# Sequence variants of a 65-residue minibinder against a PIG-L family deacetylase

## Target surface and starting design

The binder covers a surface centered on the target strand Leu7 to Asp11. Around it lie the loops His3 to Tyr6 and Asn12 to Val17, a patch at Val181 to Ile184, and the C-terminal segment Leu244 to Leu247. The surface is largely nonpolar, but Lys4, Glu10, Asp11 and Lys245 add charge. The target is a PIG-L family deacetylase from Candidatus Lokiarchaeota.

Target sequence: MTHKHYLMYEDNELPIVVPKRMMVLAGHPDDELISCGGTILKYQSLGSEILVVVATAGLGGYAKKEQKESIVDQRENELKRVSEVMNCEFIELGYSDMLINRKKISKLTNLIRDFKPHVILLPHHTDFHRVHRNLALISREAIYHCATGKAYGGHERSWIPLGVYYYESPSCKFQYIEGSVFIIVDIENFWEKKKEIFEHVYVSQKEVLERVIDWAEDTATLRGNEINSRYGESFMPETTYTPLKILLV

The binder has one main helix and three strands. Its first strand runs beside Leu7 to Tyr9 of the target and hydrogen-bonds to it, backbone to backbone.

Starting design: GLLRRSQLSPRRRERLYRLIEETVDELGVPPSEIVDVHVWVLNEDYALVIVKAKDVEEPVVFRLA

This is the structural model for those sequences.
Amino acid sequence: MTHKHYLMYEDNELPIVVPKRMMVLAGHPDDELISCGGTILKYQSLGSEILVVVATAGLGGYAKKEQKESIVDQRENELKRVSEVMNCEFIELGYSDMLINRKKISKLTNLIRDFKPHVILLPHHTDFHRVHRNLALISREAIYHCATGKAYGGHERSWIPLGVYYYESPSCKFQYIEGSVFIIVDIENFWEKKKEIFEHVYVSQKEVLERVIDWAEDTATLRGNEINSRYGESFMPETTYTPLKILLV
Amino acid sequence: GLLRRSQLSPRRRERLYRLIEETVDELGVPPSEIVDVHVWVLNEDYALVIVKAKDVEEPVVFRLA
Repeated sequence: MTHKHYLMYEDNELPIVVPKRMMVLAGHPDDELISCGGTILKYQSLGSEILVVVATAGLGGYAKKEQKESIVDQRENELKRVSEVMNCEFIELGYSDMLINRKKISKLTNLIRDFKPHVILLPHHTDFHRVHRNLALISREAIYHCATGKAYGGHERSWIPLGVYYYESPSCKFQYIEGSVFIIVDIENFWEKKKEIFEHVYVSQKEVLERVIDWAEDTATLRGNEINSRYGESFMPETTYTPLKILLV
Repeated sequence: GLLRRSQLSPRRRERLYRLIEETVDELGVPPSEIVDVHVWVLNEDYALVIVKAKDVEEPVVFRLA
């Protein structure tokens, strides 16, 4: 049935809708900061409750073999500091690999049901890095099953997020995806804090991360210019089967 | 800046109006009730629409491409 009588309004200022809960899915420790750090800081400052879920311990955990044990302890301290500085919770899933299986899908499905995120940020499903790509594939299936309420012991506990977004990364640069369409979050006021966390909190991975930090700054500058700002972070909305009701700005 | 609806290509503007109509129809609002539709065209590819009726406020982000 078609409703034919409505009044159209066109406004000049985007409303800011703050998601109550935001979940960020990271393949490795620091992926969330690299791709989403400004956005996380921004929405935390606006009042979002943010949960970062880290799937694996990360390849950058030890640059040198003899540092392996000290790096594990140092990384644990780094995640505690990042959690405190960003005022958001981190969960480590502790997987040794990201081979797709039912256990991983089930865990993520129920984690989403339990946290009830309004917005989910995840790696792109075409990411060249296998850990990122497989996390994206597992997460997409988990999000689908969350909506049905029955899969993986759901017992009619369905959850439908109000926005699902893929983040840009060094291994998935949106300008090289043919036909890609994405939005840019203005992070001008959050860039310096993001950079500070990179440089002073994630010190155990500094040698591995130097080129990644350069990419993050260059990319944020490019994306900022596209929206007439100094710094931006890019996100590609998932719109095929999940509603998109919250626009990140 | 935002775009005006008139700055969209005719094809994208037609898609926008079609998606609005579908959203309003899915809400099941009685024909006698006035529905207000607020539109922000972010760029040629995305628009935010908020559909408001007496007891309902429904935001949706549309992909126009």

No laboratory data were used: the structures and the binding outcomes were all computed. Each variant was compared with the incumbent, the best design up to that point.

## Arg5 to Ile with Glu58 to Arg

This variant combined an edit in the N-terminal loop with one on strand 3, and was predicted to bind worse than the starting design, which remained the incumbent. Arg5 had formed a salt bridge with target Glu10, and Glu58 one with target Lys245. The variant's modelled pose was too uncertain to show what replaced them. Arg58 may have repelled Lys245, since both are positively charged.

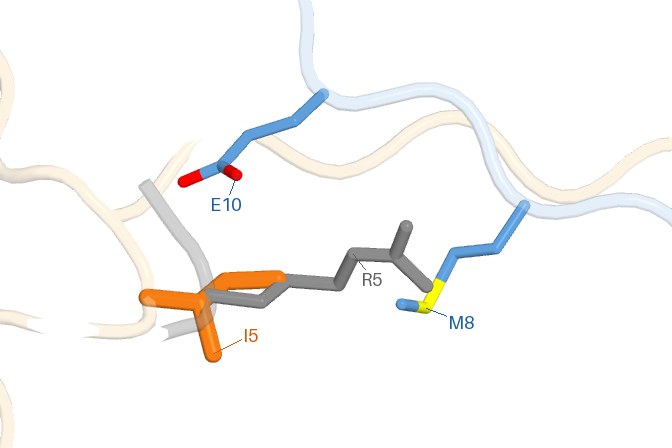
Arg5 to Ile beside target Met8 and Glu10, with the old side chain in gray, the new one in orange and the target's residues in blue. Only one of the repeated predictions is pictured each time, with dashes for its possible hydrogen bonds; the discussion ignores those that don't recur across predictions.

## Val24 to Asn

This edit on helix 1 was predicted to weaken binding by a large margin, and it was dropped. Val24 had no consistent contact with the target, and the variant gave no reliable pose, so contacts do not explain the size of the loss. Putting a polar side chain in place of a nonpolar one may have been unfavorable here.

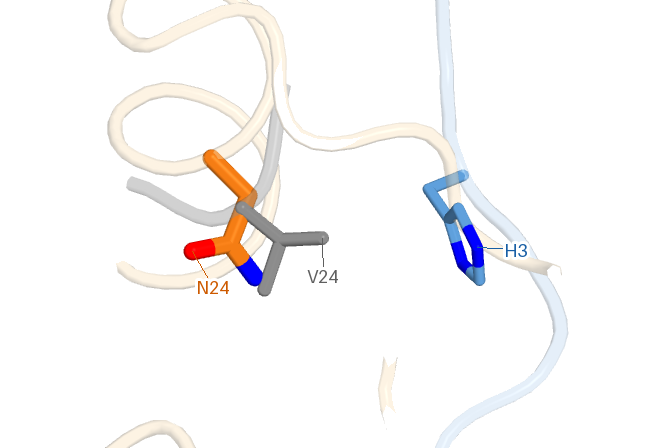
Val24 to Asn near target His3, with the variant laid onto the earlier design's pose.

## Leu2 to Ile

This edit in the N-terminal loop scored level with the incumbent and was not adopted. Leu2 had touched target Asn12 and Leu14; Ile2 kept only Asn12. Elsewhere, binder Tyr46 lost its contact with Phe182. The two side chains are similar in size and polarity, which may be why so little changed.

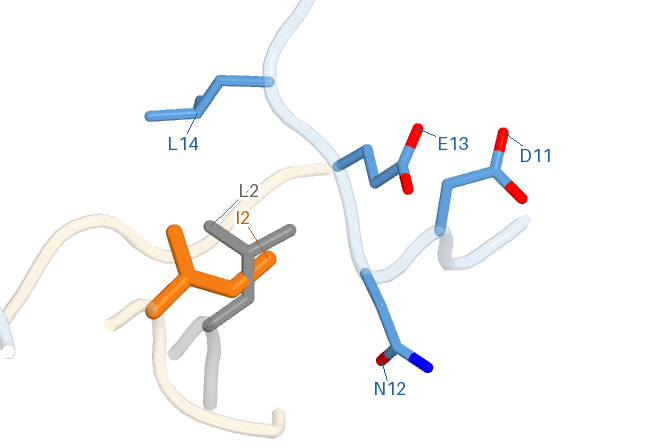
Leu2 to Ile near target Asp11, Asn12, Glu13 and Leu14.

## Arg5 to Ile

Made alone, this edit was predicted to strengthen binding, and it was carried forward. Ile5 gave up the salt bridge and the contact with Met8, but its backbone still hydrogen-bonded to Glu10. The neighboring Arg4 now formed a salt bridge with Glu10, so that charge probably remained satisfied. Some contacts made by Tyr46 and Val61 were lost. Because the earlier pair differed from this variant only by Glu58 to Arg, the arginine at 58 was the predicted liability there.

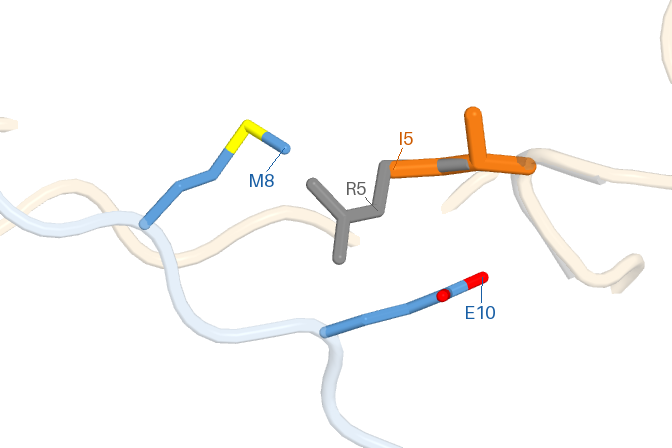
Arg5 to Ile beside target Met8 and Glu10, with the old binder laid onto the new pose.

## Val37 to Met with His38 to Leu

This pair on strand 1 scored far below the incumbent and was rejected. Val37 had touched target Tyr6 and Met8 while its backbone paired with Leu7 and Tyr9. His38 had lain against Tyr9 and hydrogen-bonded to Asp11. The variant's pose was not dependable. Leucine's side chain cannot hydrogen-bond to Asp11, which may have contributed, but the two edits were never separated.

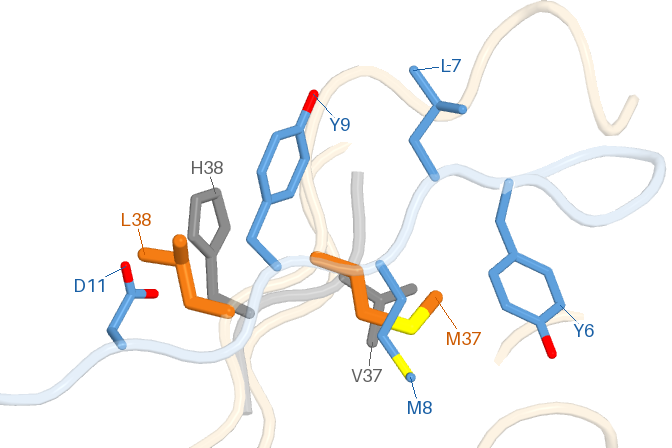
Val37 to Met and His38 to Leu near target Tyr6, Leu7, Met8, Tyr9 and Asp11, with the variant laid onto the earlier design's pose.

## Arg4 to Pro

This edit in the N-terminal loop left predicted binding essentially unchanged, and the incumbent stood. Arg4 had formed a salt bridge with target Glu10 and a hydrogen bond to Asn12; Pro4 made only slight contact with Glu10. Leu48 and Val61 of the binder each gained a contact with Leu247, which may have offset the loss.

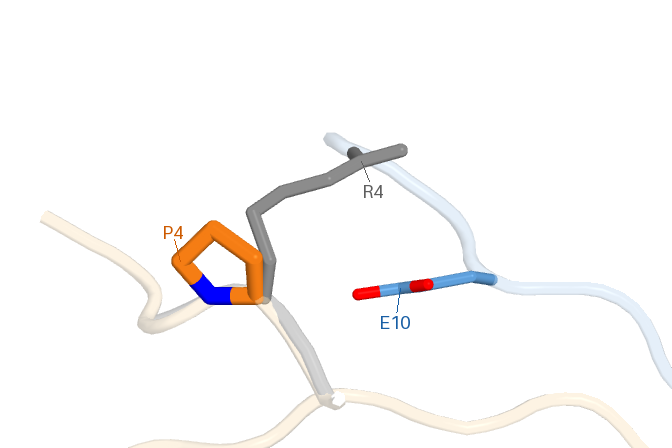
Arg4 to Pro near target Glu10, with the old binder laid onto the new pose.

## Arg4 to Ala with Tyr17 to Met

This variant, which joined a loop edit to one on helix 1, was predicted to bind about as well as the incumbent and was not kept. Ala4 lost the salt bridge and hydrogen bond, leaving a faint contact with Glu10. Met17 kept Tyr17's contact with target Met8 but not the one with Met1. Methionine is also large and nonpolar, which may be why it served there.

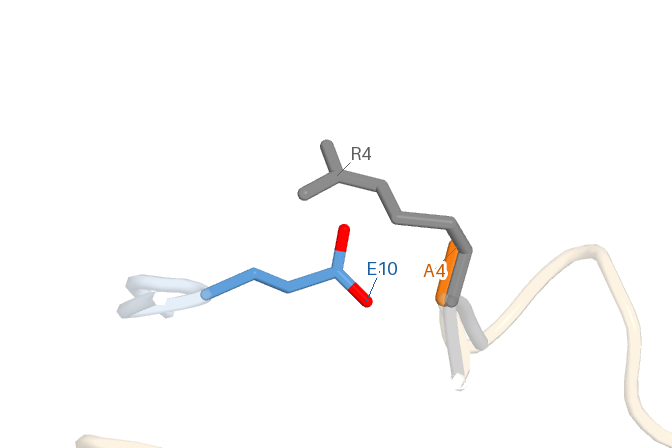
Arg4 to Ala near target Glu10, with the old binder laid onto the new pose.

## Arg4 to Gln

Again there was no clear predicted difference, and the edit was set aside. Gln4 is polar but uncharged, so it could not form the salt bridge with Glu10, and it touched that residue only lightly. Tyr46 regained Ile183 and Val61 regained Leu247, while Leu2 lost Leu14. Across proline, alanine and glutamine, the contacts of Arg4 appeared dispensable.

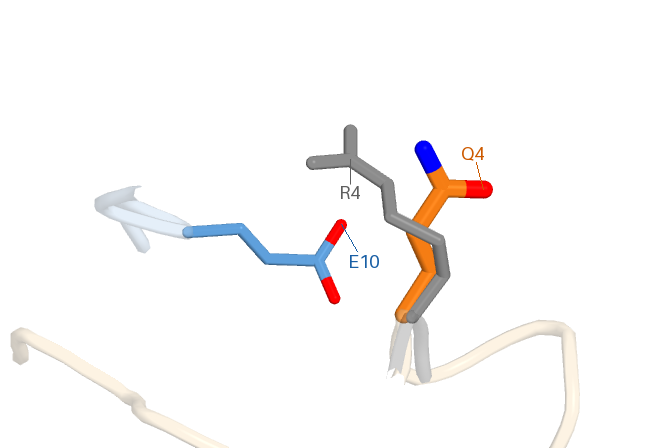
Arg4 to Gln near target Glu10, with the old binder laid onto the new pose.

## Leu42 to Tyr

This edit on strand 1 scored above the incumbent and replaced it. Leu42 had only grazed target Leu14 and Pro243. Tyr42 rested against Leu14, Ile183 and Leu247, and its side chain hydrogen-bonded to the backbone of Ile184. The larger aromatic side chain probably suited this nonpolar patch because it covered more of it while still satisfying a polar backbone group.

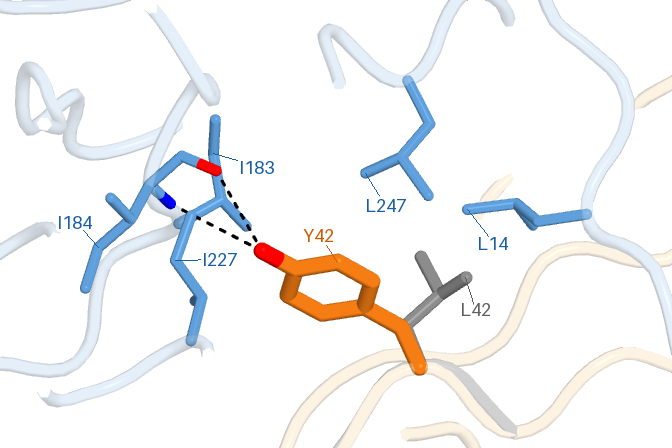
Leu42 to Tyr near target Leu14, Ile183, Ile184, Ile227 and Leu247, with the old binder laid onto the new pose.

## Val35 to Ile with Glu58 to Gln

This pair, on strands 1 and 3, was predicted to bind neither better nor worse, and was not adopted. Ile35 reproduced Val35's contact with target Tyr6 and its backbone hydrogen bonds with His5 and Leu7. Gln58, being uncharged, lost the salt bridge with Lys245. That bridge may have contributed little overall.

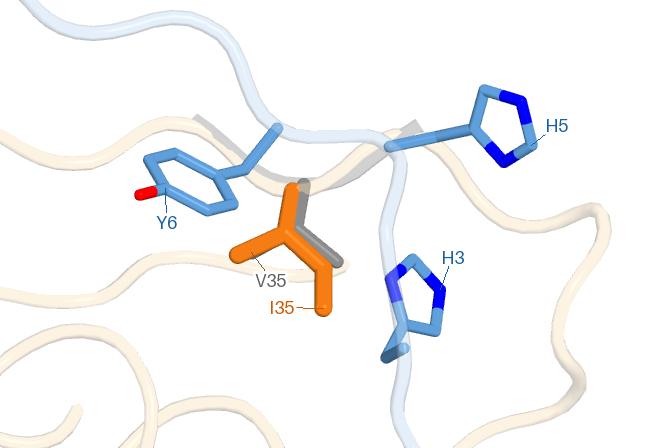
Val35 to Ile near target His3, His5 and Tyr6.

## Glu58 to Asn with Arg63 to Lys

These two strand 3 edits together scored on a par with the incumbent, which was retained. Asn58 also lost the salt bridge with Lys245. Lys63 kept the slight contacts Arg63 had made with target Val181 and Thr239, as might be expected when one positive side chain replaces another.

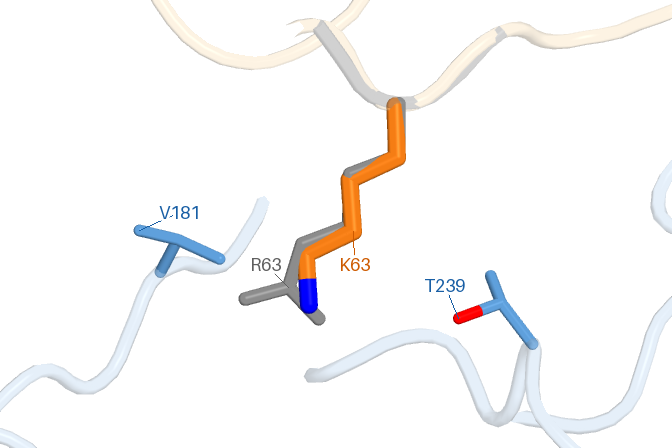
Arg63 to Lys near target Val181 and Thr239.

## Glu21 to Gln with Leu48 to Tyr

This variant, with one edit on helix 1 and one on strand 2, was predicted to bind better, and both edits were carried forward. Gln21 exchanged a contact with target Tyr6 for one with Thr2 and a hydrogen bond to the backbone of His3. Tyr48 kept Leu14 and Pro15, added Val17 and Leu247, and hydrogen-bonded to the backbone of Lys245. The broader reach of tyrosine may have helped, but neither edit was tested alone.

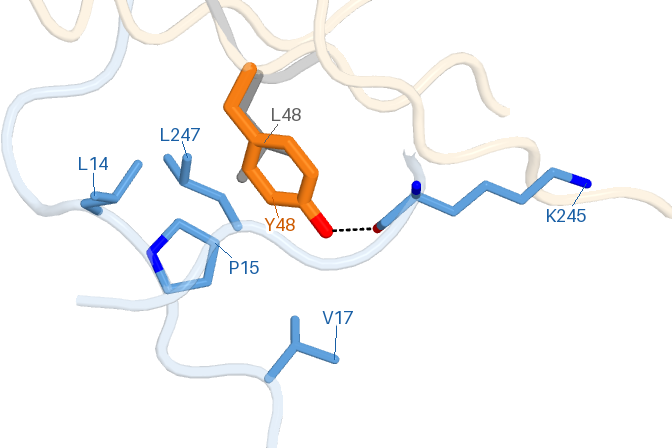
Leu48 to Tyr near target Leu14, Pro15, Val17, Lys245 and Leu247.

## Ile34 to Val with Ala65 to Ser

This pair of loop edits was predicted to strengthen binding and became the incumbent. The direct changes were small: Val34 touched target Leu7 less than Ile34 had, and Ser65 only brushed Val181. Elsewhere, Gln21 shifted to His3 and the backbone of Lys4, and Leu2 regained Leu14. These contacts do not clearly explain the gain, nor do they show which edit mattered.

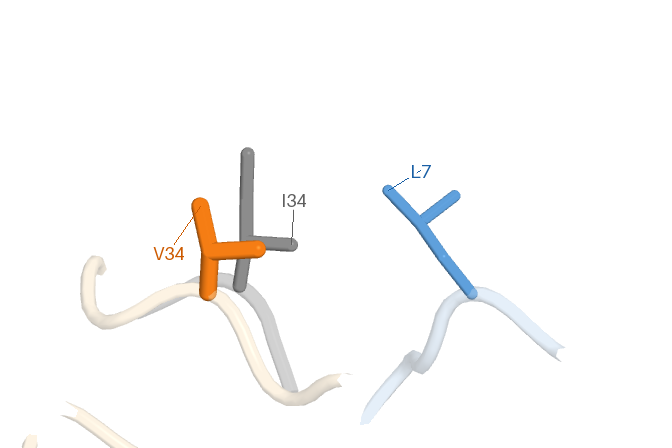
Ile34 to Val near target Leu7.

## Leu3 to Asp with Glu33 to Lys

This pair of loop edits scored far below the incumbent and was discarded. Asp3 kept only a slight contact with target Glu10, as Leu3 had. Lys33 lost the backbone hydrogen bond to Lys4, and Asp25 lost its contacts with His3 and Lys4. Both new charges sat near target residues of like charge, so repulsion is a possible cause, though the edits were not separated.

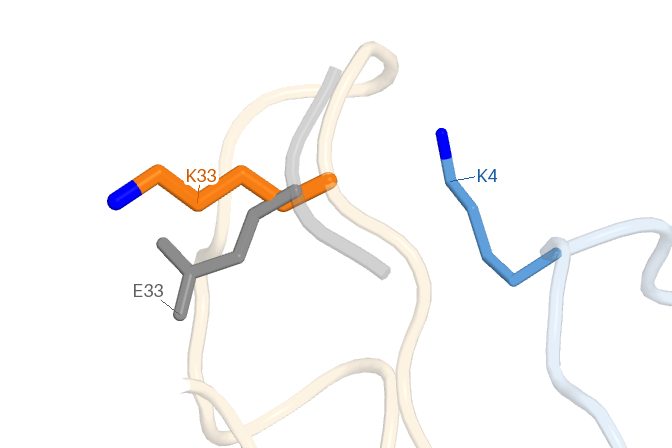
Glu33 to Lys near target Lys4.

## Leu2 to Ala with Tyr48 to Leu

This variant, with edits in the N-terminal loop and on strand 2, was predicted to bind worse and was not kept. Ala2 lost contact with target Leu14. Leu48 held Leu14 and Pro15 but lost Val17 and Leu247. Tyr46 also lost its hydrogen bond to the backbone of Val181. Both edits shortened nonpolar reach, a plausible shared cause, but their separate effects are unknown.

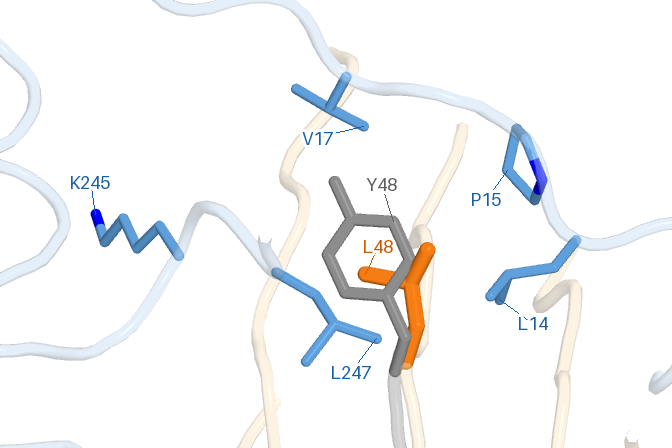
Tyr48 to Leu near target Leu14, Pro15, Val17, Lys245 and Leu247.

## The best design

The best design overall was the variant that added Ile34 to Val and Ala65 to Ser to the earlier edits Arg5 to Ile, Leu42 to Tyr, Glu21 to Gln and Leu48 to Tyr. It was predicted to bind far better than the starting design, with a confidently modelled interface.

Final design: GLLRISQLSPRRRERLYRLIQETVDELGVPPSEVVDVHVWVYNEDYAYVIVKAKDVEEPVVFRLS

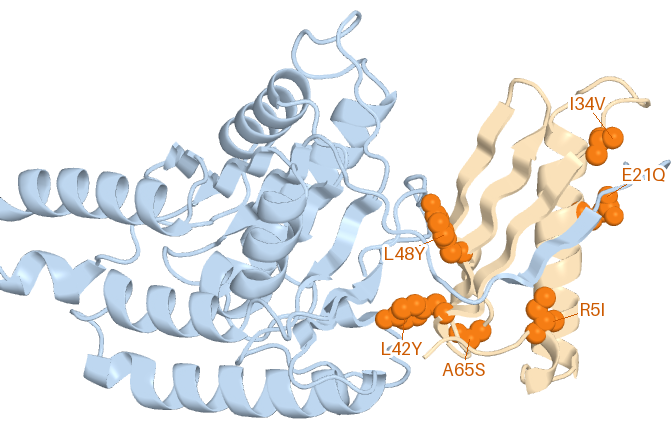
The whole final complex, with the target in pale blue, the binder in pale orange and the side chains that differ from the start as orange spheres.

## What this target wants from a binder

The predictions favor a binder whose first strand pairs with target Leu7 to Tyr9. Val37 and His38 sit at the center of that pairing, and changing them together to methionine and leucine carried a large predicted cost. Position 35 tolerated isoleucine, at least alongside an edit at 58.

Near Leu14, Ile183 and Leu247, the predictions favor a large aromatic side chain that can also hydrogen-bond. Tyrosine at 42 is the clearest case, having been tested alone. Tyrosine at 48 fits the same pattern, but it was only ever changed together with another residue.

In the N-terminal loop, isoleucine suits position 5 and position 4 is permissive. Position 2 accepted isoleucine; alanine appeared only in a weaker pair. On helix 1, valine is favored over asparagine at 24, and glutamine at 21 came with a gain it shared with Tyr48.

Charge deserves care. The salt bridge from Glu58 to Lys245 seems expendable, since neutral replacements in pairs cost nothing clear, but arginine there is best avoided. The pair that placed aspartate at 3 and lysine at 33 is also disfavored, though which of the two did the harm remains open.